# Side-chain substitutions in a minibinder against a Caenorhabditis SXP/RAL-2 protein

The surface covered by this binder was mostly helical, with aromatic and aliphatic side chains among polar ones, and included loops toward both ends of the chain. It belonged to a Caenorhabditis SXP/RAL-2 family protein containing an Ani s 5-like cation-binding domain.

Target sequence: MFKQLVLLSFCAFLAHATMNLPTQEEYDAELKAAGMTQGGIDGLRALSQKFVSQYPIVQANKEASDKFLADYNVEVQNYVKSMSPEDQKVYADSLKKYGLA

Starting minibinder, 64 residues: QPLTKAEQAEVAKLLKEFKAAARAKDHDRVKEIISQLWNVISPASPEYANVILLFVVTAYGRLQ

Folding the sequences together gives this model.
Amino acid sequence: MFKQLVLLSFCAFLAHATMNLPTQEEYDAELKAAGMTQGGIDGLRALSQKFVSQYPIVQANKEASDKFLADYNVEVQNYVKSMSPEDQKVYADSLKKYGLA
Amino acid sequence: QPLTKAEQAEVAKLLKEFKAAARAKDHDRVKEIISQLWNVISPASPEYANVILLFVVTAYGRLQ
């Protein structure tokens, strides 16, 4: 068990050090392995898909992109707040893993 | 198609700059970095784009 914990820590460090970014499929699997409900995962994936579909439309217009980013951030915050405490913890831990919290 | 080695290096650089800009509460710089990340990622693989950009936008909101 101790050796497996050390190996898991080393692997997480290497992934962060190489900027080995997950695909959406890999990220969903990572969240599931960490214990997030499928409902929590599905909602985060839908938010990601919304960004991909909408950001290109507004990217070149500063006023439109500023409004979109502000609204999107509020939408993500509201979604996360609606999750169970357990799903919220998994999400928060995933942000720490990638250096975002 | 996976990101090239050069694209991965650029993403790593932009994420480092993003963390510094967010720490400094430089909202204009954070928005510039989001646009640059999208430009690097979107032609090669939209799957990478939506994951990284969700992380970046969420972290931006926490630093308000």

All structures were modelled, and all effects on binding were predicted from them, not measured. Each trial modified the best design so far, called the incumbent, and was compared with it. Residues belong to the binder unless marked as the target's.

Trial 1. N50G was predicted to strengthen binding greatly. In helix 3, N50 had hydrogen-bonded to target Q24 and rested against target S48 and V52. Glycine only grazed the latter pair, but L54 now reached target L44 and L47, and E47 met target Q24, while a few contacts elsewhere disappeared. Removing the side chain probably let the helix settle closer. This variant became the incumbent.

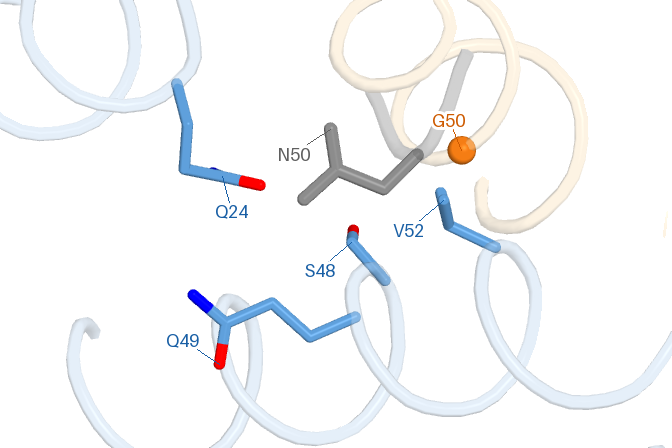
N50G beside target Q24, S48 and V52, with the old side chain gray, the new one orange and target residues blue. These views use one predicted model apiece and draw its polar contacts as dashes; the text goes by what most predictions agree on, which may be fewer bonds.

Trial 2. Following Y48F, predicted binding was essentially unaltered. Either ring at this helix 3 position lay against target L21 and P22, suggesting that the tyrosine hydroxyl added little. The incumbent stayed.

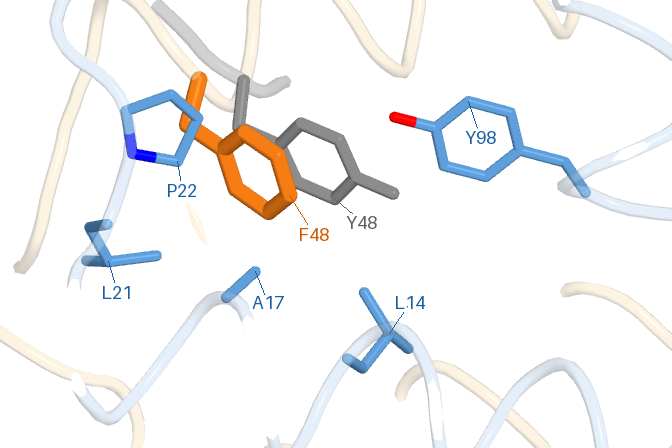
Y48F with target L21, P22 and Y98.

Trial 3. Introducing Y48F/V56Y lowered the binder's predicted affinity. F48 kept the same partners. Also in helix 3, Y56 pressed on target L100, which valine had only brushed, while F18 lost its contact with that leucine. Since Y48F alone had been neutral, the bulky tyrosine at 56 was the likelier cause, perhaps through crowding. Neither substitution was kept.

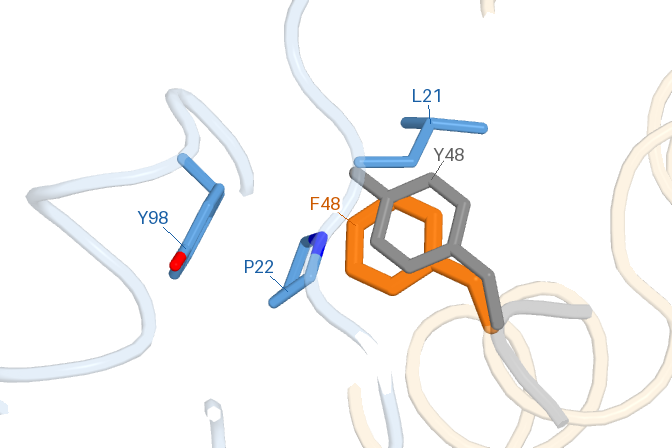
Y48F with target L21, P22 and Y98.

Trial 4. Under V57K, computed affinity moved sharply downward. V57, in helix 3, had nestled against target Y72, N73 and V76, with a backbone hydrogen bond to target Q77. Lysine merely skimmed target N73, and the binder shifted, losing contacts with target Q24, G99 and L100. A long, charged side chain apparently suited this snug, largely nonpolar site poorly. The incumbent kept valine.

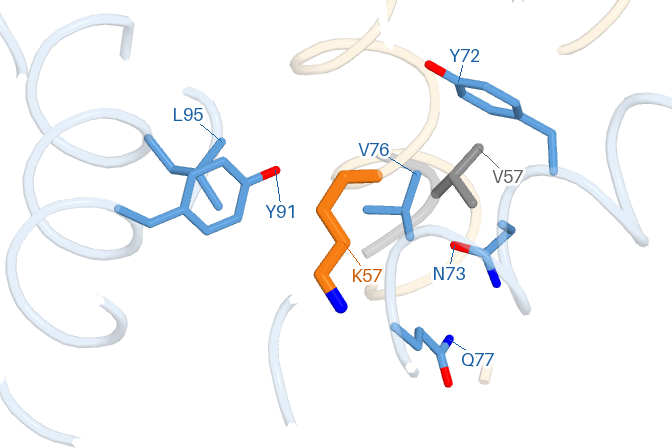
V57K among target Y72, N73, V76 and Q77.

Trial 5. The prediction was that Q8E left binding about the same. In helix 1, a hydrogen bond to the backbone of target T18 gave way to simple packing against that residue. The bond thus seemed dispensable, and the incumbent stood.

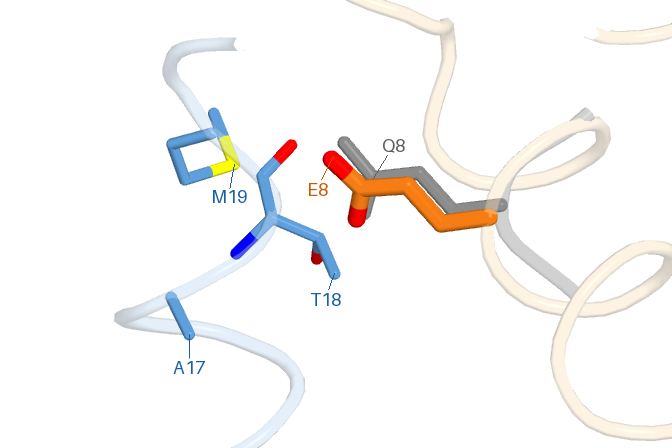
Q8E near target A17, T18 and M19.

Trial 6. Following F18H, modelled binding was little altered. The helix 1 phenylalanine had leaned on target L100, whereas the more polar histidine found no lasting partner. Hydrogen bonds to target G99 and Q77 also vanished, possibly offset by new contacts with target T23 and S48. F18 was retained.

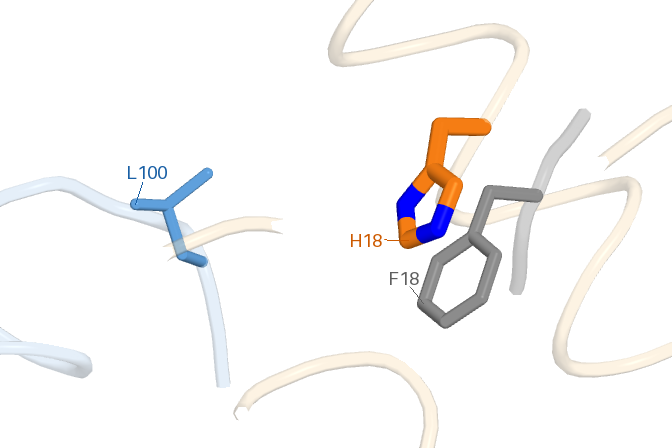
F18H beside target L100.

Trial 7. Introducing Q8T/D28S kept predicted affinity roughly level. Threonine in helix 1 touched target A15 instead of bonding to the backbone of target T18, and serine in helix 2 gave up a salt bridge to target K62. Exposed salt bridges often contribute little because water competes for both charges, which may have applied here. The pair was not adopted.

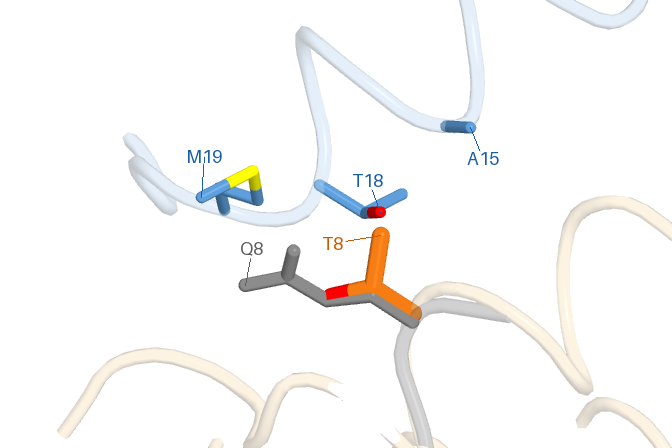
Q8T near target A15, T18 and M19, with the old binder laid onto the new pose.

Trial 8. Under F55Q, predicted affinity moved upward. The helix 3 phenylalanine had sat among target Y27, Y91, L95, Y98 and L100. Glutamine still lay against target Y91, L95 and Y98 and added hydrogen bonds to target Y27 and S94, while I52 gained contact with target Y98. The hydroxyl groups lining this pocket may explain why an amide suited it. Q55 joined G50 in the incumbent.

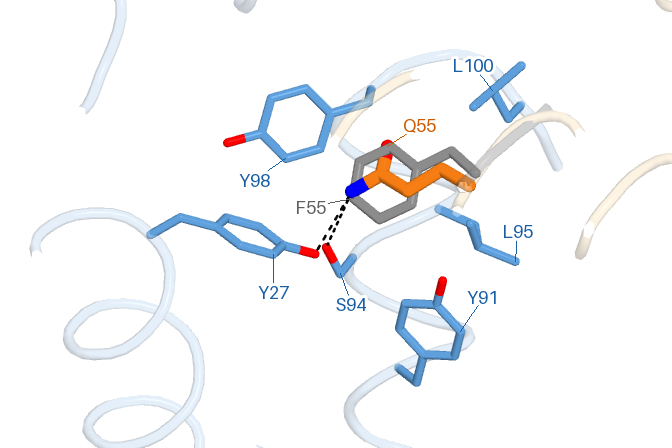
F55Q among target Y27, Y91, S94, L95 and Y98.

Trial 9. S45V was predicted to leave binding much as it was. The loop serine had touched target L21, but valine, although more hydrophobic, made no stable contact. Q55 also lost its bond to target Y27, so neither interaction appeared essential. The incumbent remained.

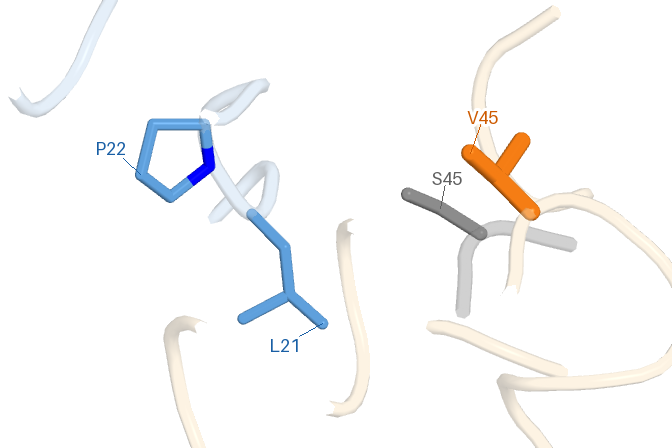
S45V near target L21 and P22.

Trial 10. Following S35H, computed binding was about the same. In helix 2, S35 had made a backbone hydrogen bond to target Y55 and a further bond to target Q59. Histidine made only glancing contact with both, and I52 left target Y98. The contacts did not explain why these losses were tolerated. Serine stayed.

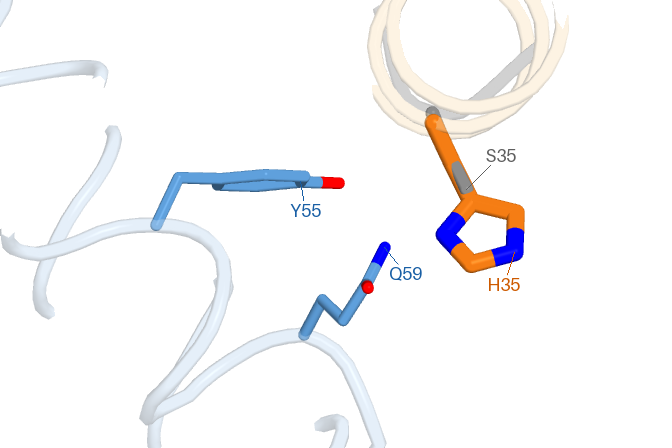
S35H beside target Y55 and Q59.

Trial 11. Introducing L15V/Y48R raised the binder's predicted affinity. In helix 1, leucine had scarcely reached target Y98 and L100, whereas valine fitted against target M19 and L100. Arginine preserved the tyrosine's contacts with target L21 and P22, adding contact with target T23, a hydrogen bond to the backbone of target L21 and a salt bridge to target E26. Q55 lost its bond to target Y27. Better nonpolar fit, charge pairing or both could have produced the gain, and both substitutions entered the incumbent.

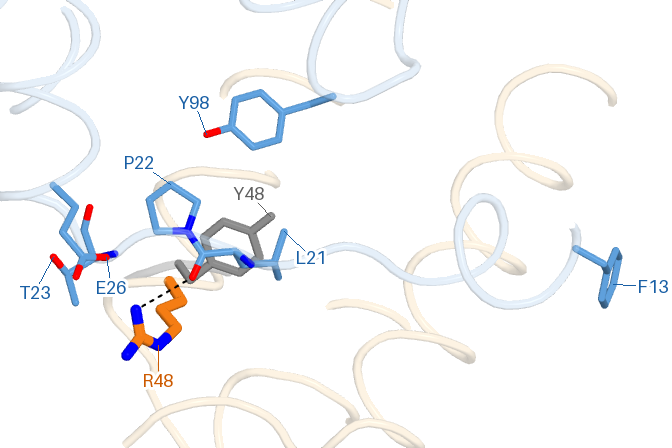
Y48R with target L21, P22, T23 and E26.

Trial 12. Under K19H, modelled affinity hardly moved. Histidine in helix 1 preserved the hydrogen bond to the backbone of target G99 and added contact with target L100. Rearrangements elsewhere, including loss of the bond from Q55 to target S94, may have cancelled any benefit. The incumbent held.

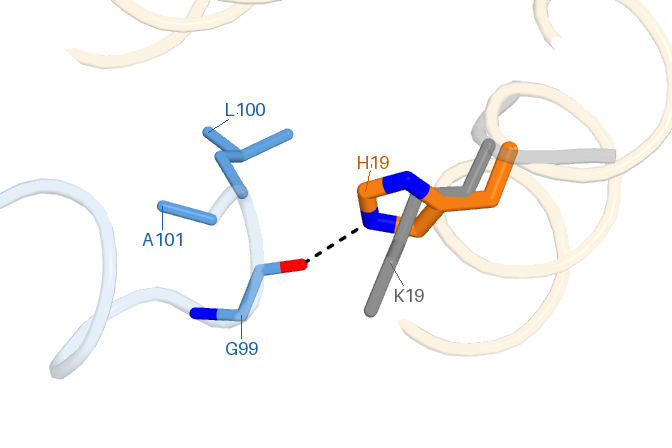
K19H beside target G99, L100 and A101.

Trial 13. The prediction for A44P/R48M was essentially unchanged binding. Position 44, in helix 2, had no persistent target contact as either residue. Methionine lay along target P22 and T23 without the arginine's salt bridge or hydrogen bond, hinting that neither was required. The pair was not carried forward.

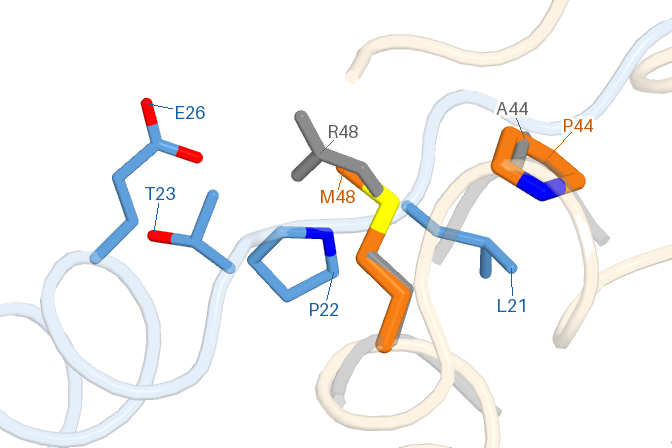
A44P/R48M with target L21, P22, T23 and E26.

Trial 14. Following R48V, predicted binding was practically unaltered. Valine touched target L21 and T23 but could not reproduce the arginine's polar bonds. This tolerance suggested that L15V had mattered in trial 11, although it was never tested alone. The incumbent kept R48.

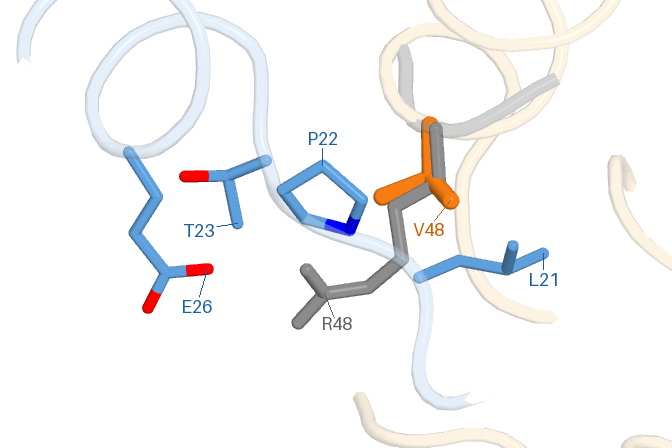
R48V with target L21, P22, T23 and E26.

Trial 15. Introducing K31S kept computed affinity about level. The helix 2 lysine had lain against target D66 and L69 and formed a salt bridge with the aspartate, but sat near the positive target K62. Serine hydrogen-bonded to target D66, while D28 now lay near that same negative charge. One repulsion may simply have replaced another. K31 stayed.

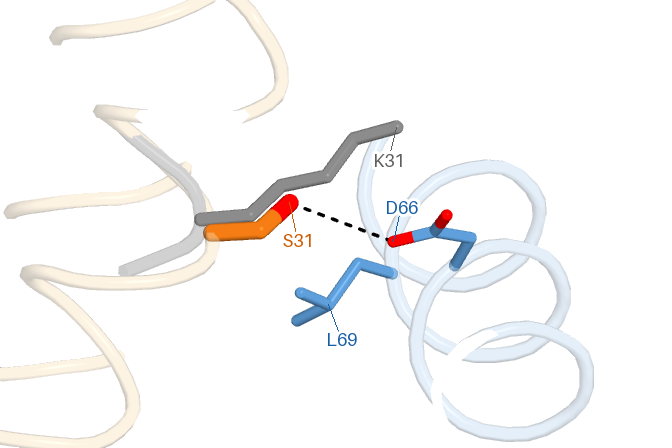
K31S beside target D66 and L69.

Trial 16. Under G61L, predicted affinity did not move appreciably. The helix 3 glycine had made faint contact with target N73 and Q77, and leucine packed against both as well as target V76. However, I34 lost target L69, and Q55 lost target Y91 and S94, plausibly offsetting the added packing. The incumbent was unchanged.

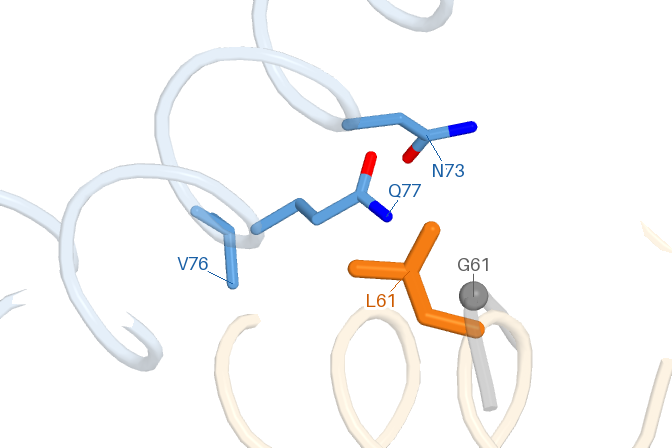
G61L with target N73, V76 and Q77.

Trial 17. E47D was predicted to leave binding virtually unchanged. Both acids at this helix 3 position rested on target T23 and Q24 and hydrogen-bonded to the latter's backbone, so the shorter side chain seemed sufficient. Q55 lost its contacts with target Y91 and S94 without evident cost. E47 was retained.

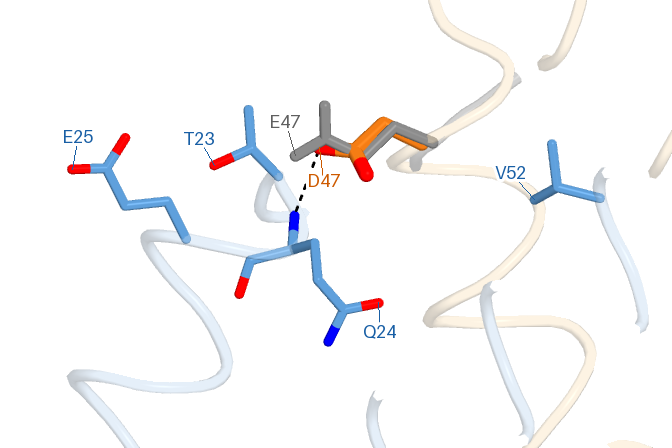
E47D near target T23, Q24 and E25.

The best design overall carried L15V/Y48R/N50G/F55Q. Its interface was modelled with confidence, and it was predicted to bind far better than the start.

Final sequence: QPLTKAEQAEVAKLVKEFKAAARAKDHDRVKEIISQLWNVISPASPERAGVILLQVVTAYGRLQ

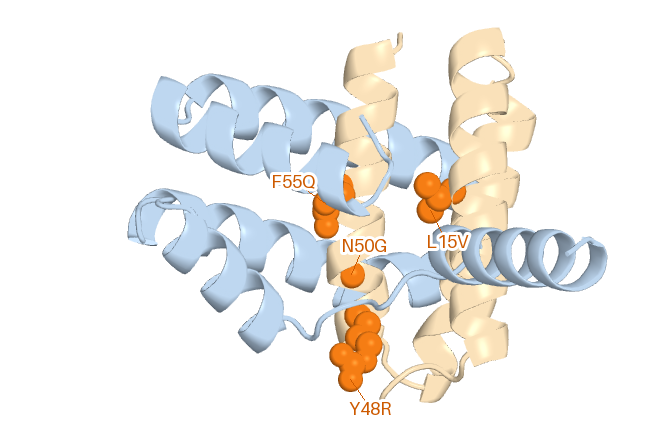
The final complex, with the target pale blue, the binder pale orange and side chains that differ from the start as orange spheres.

For this target, the predictions favored an interface carried by a closely seated helix 3. That meant glycine rather than asparagine at 50, nonpolar L54 against target L44 and L47, compact V57 against target Y72 and V76, and glutamine rather than phenylalanine at 55 among the target's tyrosines. Valine at 15, facing target M19 and L100, was favored together with arginine at 48, though position 48 also accepted nonpolar side chains. I34 and W38 supplied further packing around target Y55 but were never varied.

The predictions argued against lysine at 57 and probably against a large aromatic at 56. They were largely indifferent to the substitutions tried at 8, 18, 19, 28, 31, 35, 44, 45, 47 and 61, suggesting that fit along the middle of helix 3 deserves more attention than any single hydrogen bond or salt bridge around it.